A tyrosine set among greasy helical side chains, with charged residues on either flank, marks the site explored here on a winged helix-turn-helix transcriptional regulator from the Burkholderia cepacia complex. All structures and binding outcomes below were computed, and none was measured in an experiment.

The target sequence: MKKQRLLPVSPHPIVRAERLIGDRWSLSILYDIFLGIRRFCLLQKDLGIASNILSNRLQQLVEGGLLQPAAPTCGATHAEYVLTRRGAALQPVIVALGRWAEENPPVQPE

The starting design, a 72-residue minibinder: SEEREEEDEEEFLNIVKGHFEFFVQIYGGDMTERDQREMYREVMEYFRENGVDLRDIHAIISEFYRRYRRRQ

In silico complex, binder last:
Amino acid sequence: MKKQRLLPVSPHPIVRAERLIGDRWSLSILYDIFLGIRRFCLLQKDLGIASNILSNRLQQLVEGGLLQPAAPTCGATHAEYVLTRRGAALQPVIVALGRWAEENPPVQPE
Amino acid sequence: SEEREEEDEEEFLNIVKGHFEFFVQIYGGDMTERDQREMYREVMEYFRENGVDLRDIHAIISEFYRRYRRRQ
């Protein structure tokens, strides 16, 4: 029998999600956007993330269809980012992660 | 300017609202809708009167929830 592929041609749904939001920053960025923190400078300040890393991740989240750029509302020269419908559908996932983390605190040394 | 300051205040309060909504979804599962609305009013009133660093919003909402739990 011929050797089968180790990975399917179409990745499993969890792998597809991991490819979009499984890096160090994407969930934290999305959480901040859900909180209403949309300006680049506020995201950078709140996350403590390097400017080039934030710019790259925002671009990838836009290309992945989770965010879209929005025109600044008040004569500002910097972009804001808002959730797409696809991105907004992640809200229950973010809540579930938060509930899991609250119910499963880190192991504490005694 | 006054217009910029009003927009910054509106943005800040919207962020407080976002924090509150996620807080009740994660922590407030045994709160009734009536109690959630009442705590929301108290939280928003506090933050209209008291500007804070964004990093302190969660801790302050947590204190309102702890007080709510003690009254139960």

The binder's first helix lay across the site, with its F22 against that tyrosine, the target's Y31. Toward one end, the binder's E11 paired with the target's R39, and at the other its Y27 met the target's E102. Each round made a few substitutions in the best binder so far, called the working design.

Round 1 tried R4Y+E7Y+H19Y. In the binder's opening loop, R4 and E7 had grazed the target's C74, while H19 on the first helix had rested on target L35. The predicted effect was strongly negative. Y19 still met L35, Y7 reached the target's L42, and Y4 found no lasting partner. The binder shifted and its I15 left target G36, suggesting that the added rings did not all fit the original arrangement.

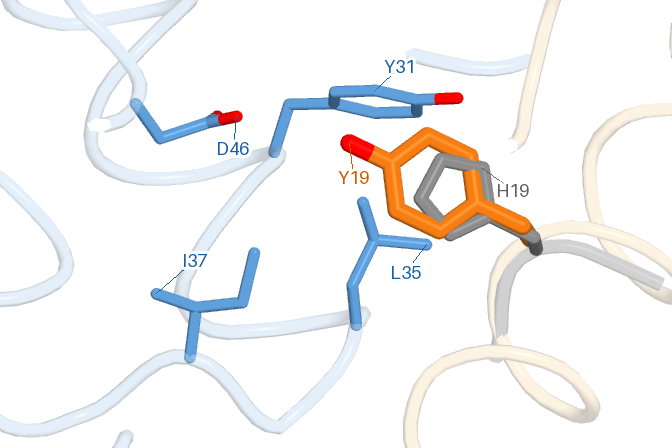
H19Y, with the old side chain in gray, the new one in orange, and target residues Y31, L35, I37 and D46 in blue. Each close-up shows one of several predicted models, with close polar atoms joined by dashes; only those that persist from model to model count as bonds in the text.

Round 2, I15V+F22I, changed two hydrophobic residues on the first helix. I15 had covered the target's G36 and I37, and F22 had nestled among target Y31, F34, L35, Q91, I94 and V95. This was a much poorer predicted binder. It could not be placed reliably on the target, perhaps because both smaller side chains offered less surface to bury.

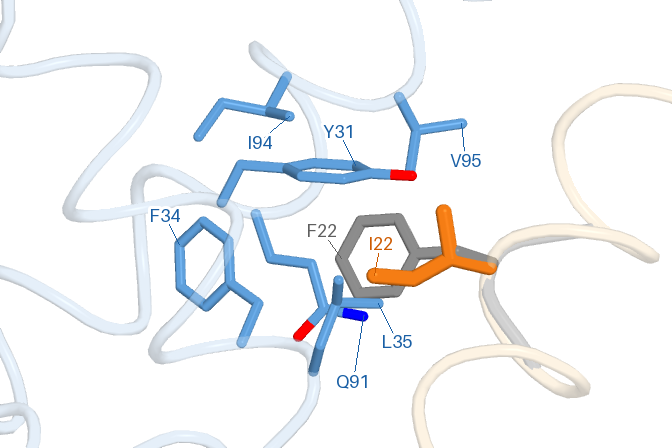
F22I with target Y31, F34, L35, Q91, I94 and V95.

In round 3 came G18F+Q25E. G18 had only brushed the target's L35, whereas Q25 had hydrogen-bonded to target Q91 and leaned on V95. The pair was predicted to impair binding severely, and no trustworthy bound structure emerged. Crowding by the new ring and a charge beside nonpolar V95 were both plausible causes.

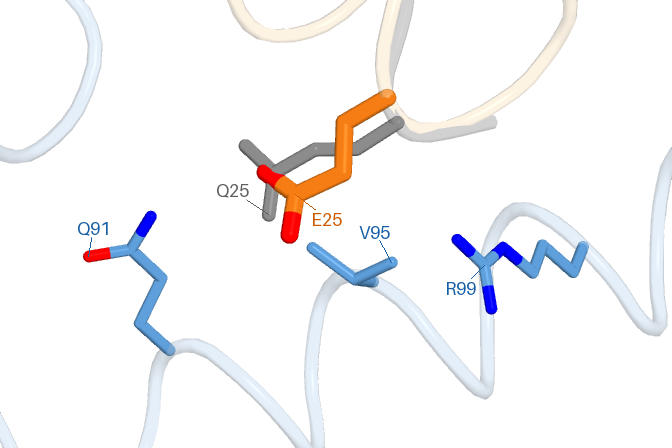
Q25E beside the target's Q91, V95 and R99.

Round 4 combined E7N+D8N+F22R. The loop residues E7 and D8 had skimmed the target's C74 and R39, respectively, and F22 had occupied the hydrophobic patch around target Y31. The modelled interface deteriorated sharply, leaving the binder's position uncertain. Arginine was the likeliest culprit, since burying a charge among nonpolar groups is costly, though it was not tested alone.

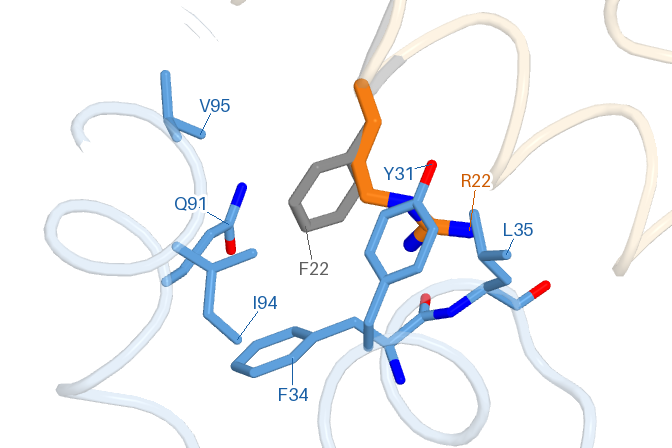
F22R, superimposed on the earlier pose, with target residues including Y31, F34 and I94.

Round 5 introduced D8S+G18N, where D8 had made glancing contact with the target's R39 and G18 with its L35. The change was predicted to be beneficial. S8 had no regular partner, but N18 lay against L35 and hydrogen-bonded to its backbone, and L54 on the binder's third helix gained contact with target I37. The new hydrogen bond may have helped fix the helix in place. Both substitutions entered the working design.

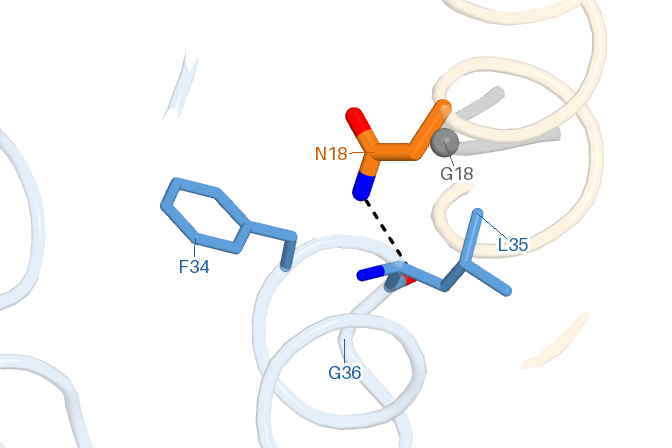
G18N next to the target's F34, L35 and G36.

Round 6 tested E11M+I26K on the first helix. E11 had formed the salt bridge with target R39, and I26 had sat against target V95 and G98. The predicted effect was large and negative, with no dependable placement of the binder. Both changes looked chemically mismatched: methionine cannot pair with arginine's charge, and lysine brought a charge to a nonpolar contact.

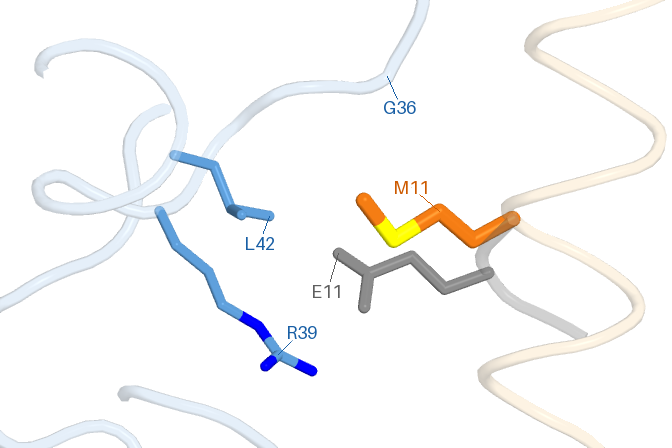
E11M, overlaid on the earlier pose, with target G36, R39 and L42.

Round 7 made R4M+Q25K+R55Y. R4 had been just within reach of target C74, as had the third helix's R55 of target K45 and D46. Q25 by now touched the target's V95 and shared a backbone hydrogen bond with its R99. The result was a poorer predicted binder. K25 preserved both contacts, but M4 and Y55 held nothing steadily, and binder L54 left target I37. A lysine near the positive R99 may also have been unfavorable.

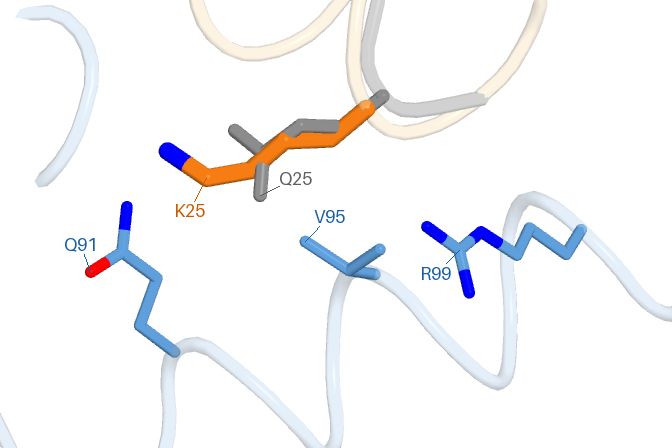
Q25K near target Q91, V95 and R99.

Round 8 paired E7V+F22I. E7 had lacked a stable partner, while F22 had contacted the target's Y31, F34, Q91, I94 and V95. The substitutions were predicted to be highly deleterious. V7 picked up target L42, but I22 retained only Y31, and binder L54 lost target I37. A short, branched side chain apparently could not span the patch as the flat ring had.

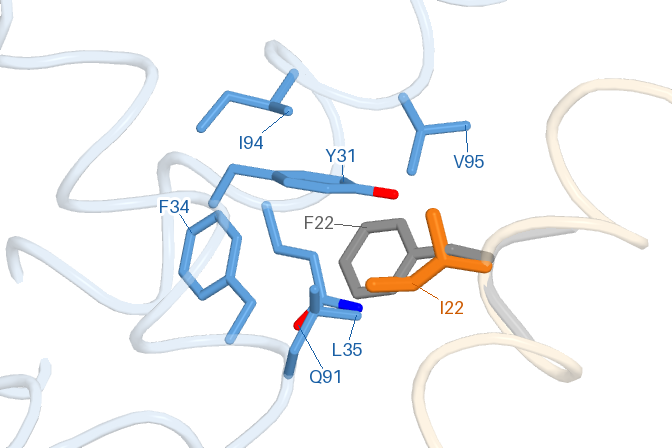
F22I and surrounding target residues, including Y31, I94 and V95.

Round 9 brought H19T+R55S. H19 had lain on the target's L35, and R55 at the fringe of its K45 and D46. The pair was predicted to be neutral, so the working design stayed as it was. T19 scarcely reached L35 and S55 made no lasting contact, which suggested that neither original side chain was contributing much.

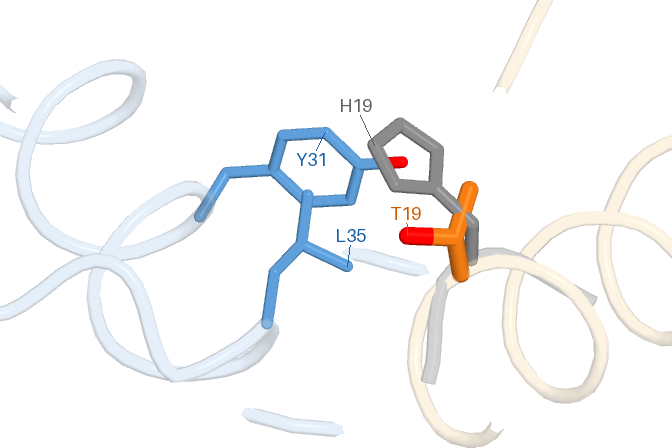
H19T alongside the target's Y31 and L35.

Round 10, F20Y+D35Q, altered residues on the binder's first and second helices, neither of which had consistently touched the target. The predicted effect was strongly negative, and the complex could not be modelled with confidence. The contacts did not explain this, although a disturbance of the binder's own fold was possible.

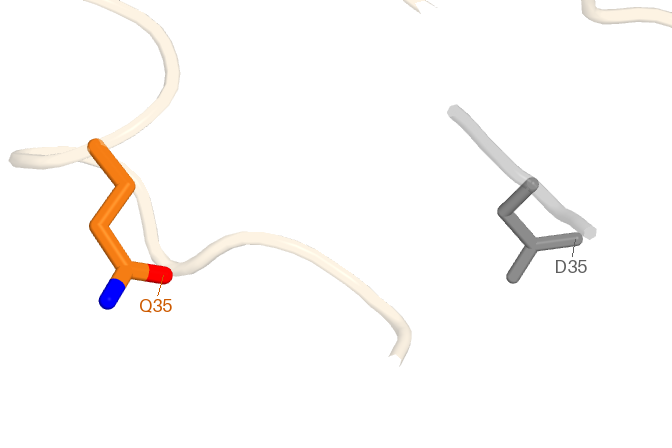
D35Q, laid over the earlier pose, with no target residue near enough to show.

Round 11 tried R4F+F22V. R4 had grazed target C74, and F22 had stretched from the target's Y31 and F34 across to its Q91, I94 and V95. The modelled interface deteriorated greatly. F4 settled on nothing, while V22 kept only Y31 and F34. Valine is hydrophobic, but it seemed too short to reach the far side of the patch.

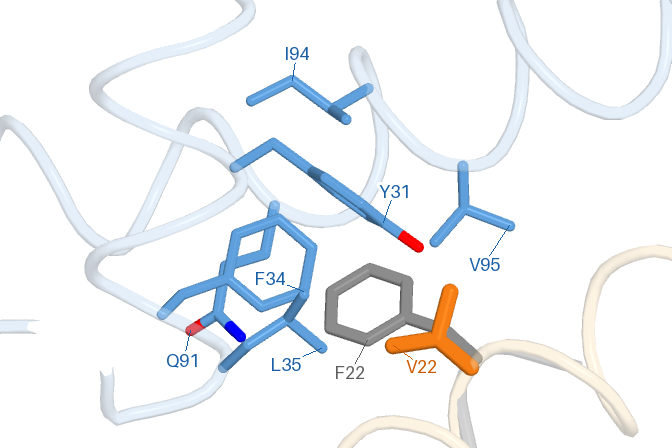
F22V with target Y31, F34, L35, Q91, I94 and V95.

In round 12, Y27N+L54I replaced a tyrosine that had rested on the target's E102 and a leucine that had touched its I37. This was predicted to improve binding. N27 still met E102, and I54 added target D46 while holding I37. Isoleucine's different branching may have fitted better, and a small amide may have suited the charged edge of the site. Both were carried forward.

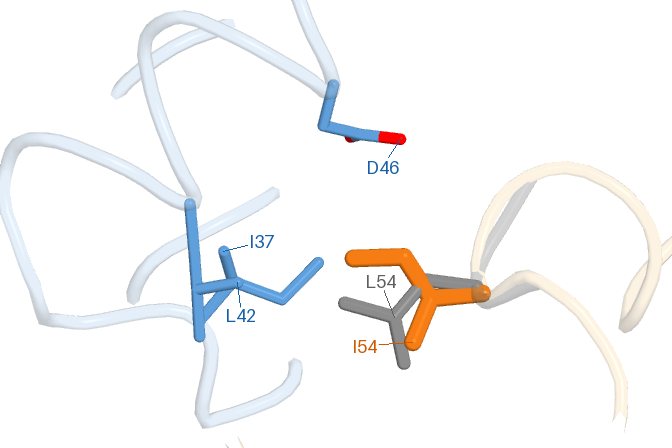
L54I near the target's I37, L42 and D46.

Round 13 applied E7A+Q25S+I26V. E7 had brushed target R39 and L42, Q25 had engaged target V95 and R99, and I26 had covered target V95 and G98. The variant was a far poorer predicted binder. A7 and S25 kept the old contacts and V26 even added the target's R99 and E102, but binder F22 lost target F34 and Q91. The smaller side chains may have let the helix settle differently, at the ring's expense.

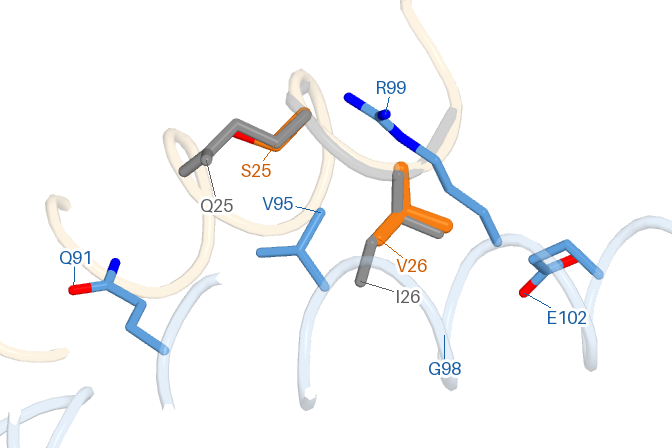
I26V and Q25S with target Q91, V95, G98, R99 and E102.

Round 14 tested H19T+Q25A+G29Q. H19 had contacted target L35, Q25 had touched target V95 with a backbone hydrogen bond to R99, and G29, in the loop after the helix, had no regular partner. The predicted effect was positive. T19 only skimmed L35, A25 preserved both interactions, and Q29 lay against R99. Since H19T had been part of a neutral pair, the gain probably came from helix-friendly alanine, the new glutamine contact, or both. All three joined the working design.

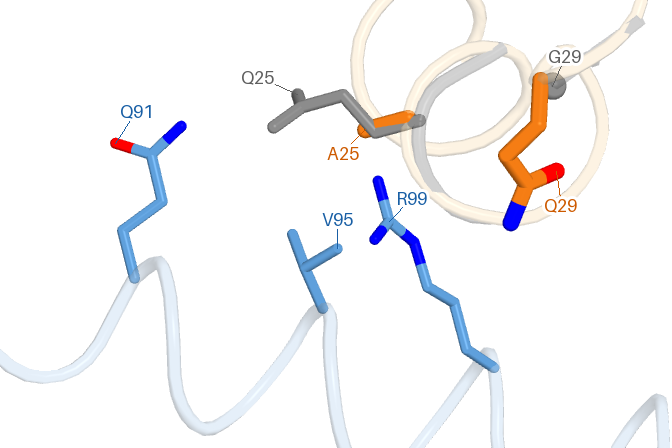
Q25A and G29Q beside the target's Q91, V95 and R99.

Round 15 made E11Y+I15H+I26V. E11 had paired with the target's R39, I15 had covered its G36 and I37, and I26 had met its V95, G98 and R99. The set was predicted to impair binding greatly, and no reliable complex resulted. Removing the salt bridge while altering two hydrophobic contacts may have loosened the helix along its length.

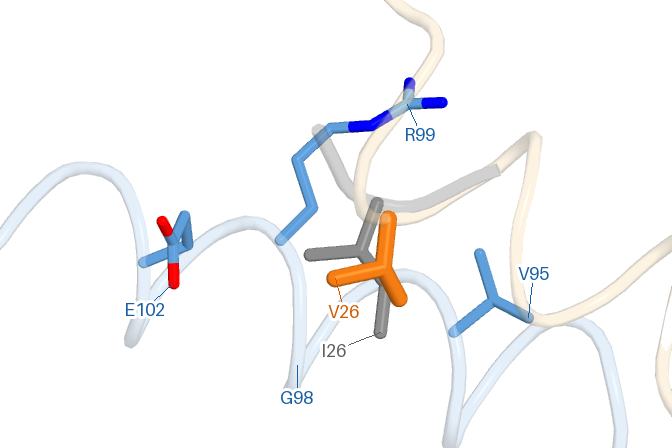
I26V near target V95, G98, R99 and E102.

Round 16 placed two aspartates, E11D+A25D. E11 had bridged to target R39, and A25 had sat on target V95 with a backbone hydrogen bond to R99. The modelled interface deteriorated. D25 maintained those contacts and binder I15 gained target L35, but D11 lost the bridge. Aspartate carries glutamate's charge on a chain one carbon shorter, so reach appeared to matter too.

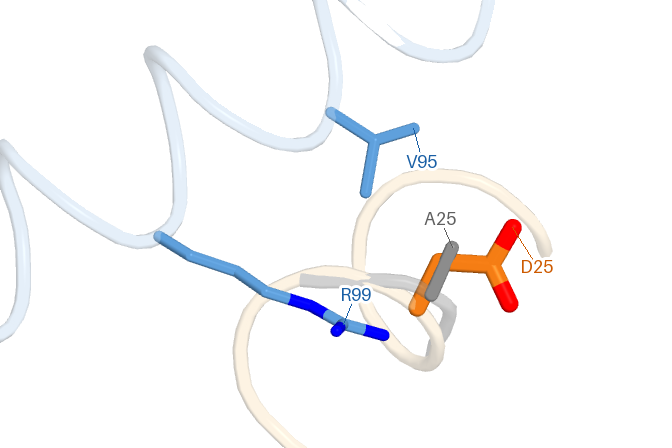
A25D next to the target's V95 and R99.

Round 17 combined S1N+E3D+E11L. S1 had no settled contact, E3 had rested on the target's H78, and E11 had paired with its R39. The changes were predicted to be deleterious. N1 and D3 held nothing, L11 merely grazed target G36, and the binder's R4 and E6 lost their backbone hydrogen bonds to R39. The salt bridge may have helped position that arginine for the opening loop.

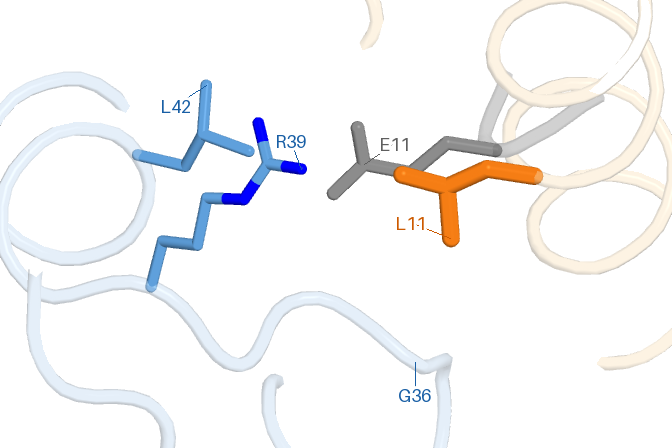
E11L with target G36, R39 and L42.

Round 18, E11N+N27D, changed the binder's partners for target R39 and E102, respectively. The predicted effect was strongly negative. N11 made no stable contact, and D27 put a negative charge close to the negative E102. Binder F22 lost target I94 and binder I26 lost target R99, although the binder's I15 gained target L35 and its Q29 hydrogen-bonded to R99. Losing an attraction while adding a repulsion probably outweighed those gains.

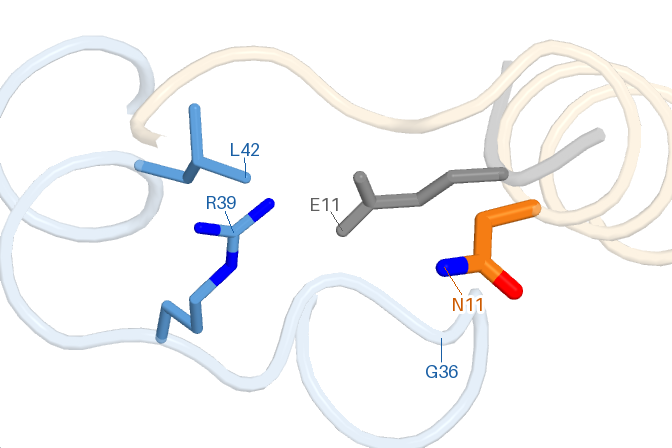
E11N near the target's G36, R39 and L42.

Round 19 tried R4Y+F22L+R55F. R4 had shared a backbone hydrogen bond with target R39, F22 had filled the patch around target Y31, and R55 had leaned on target D46. This was a much poorer predicted binder. F55 met the target's K45 and D46, but L22 held only its Y31 and L35. Y4 had no steady partner, binder E6 lost its bond to R39, and binder I26 left target R99. Leucine, like the other aliphatic replacements, seemed unable to cover the ring's footprint.

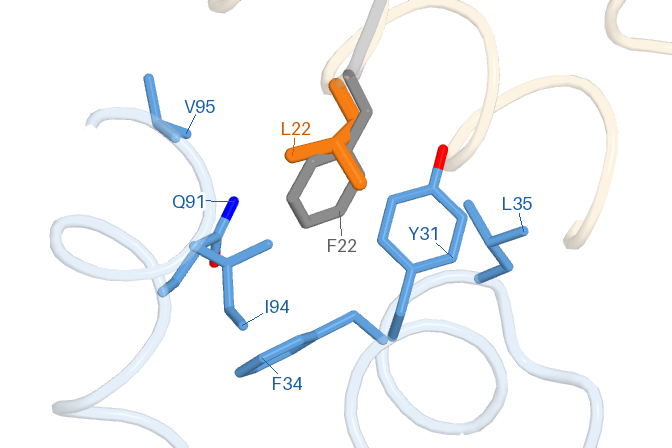
F22L with target Y31, F34, L35, Q91, I94 and V95.

The best design overall was the one from round 14, carrying D8S+G18N+H19T+Q25A+Y27N+G29Q+L54I. It was a far better predicted binder than the start, with a confidently modelled interface.

Its sequence: SEEREEESEEEFLNIVKNTFEFFVAINGQDMTERDQREMYREVMEYFRENGVDIRDIHAIISEFYRRYRRRQ

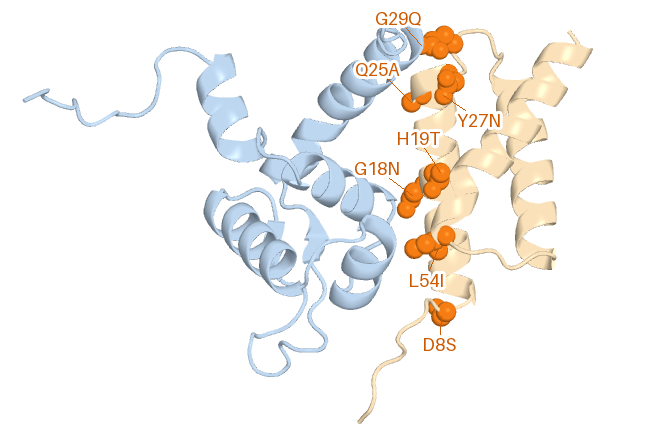
The whole final complex, with the target in pale blue, the binder in pale orange, and side chains changed from the start as orange spheres.

Because substitutions always came in groups, the lessons for single positions remain inferences. Above all, the predictions favored phenylalanine at binder position 22, spanning the target's Y31, F34, L35, Q91, I94 and V95, and glutamate at 11, long enough to pair with target R39. They also favored keeping isoleucine at 15, over target G36 and I37, and at 26, over target V95, G98 and R99.

Around that core, the preferred binder had asparagine at 18 to bond with the backbone of target L35, alanine at 25 against target V95, neutral amides at 27 and 29 beside target E102 and R99, and isoleucine at 54 on target I37. The predictions argued against aliphatic or charged replacements at 22, shorter or uncharged ones at 11, a charge at 25 or 26, and an acid facing E102. Extra aromatic rings at 4, 7, 18, 19 or 55 appeared only in poorer predicted binders, and new contacts at the rim never made up for losing those of the binder's F22 or E11.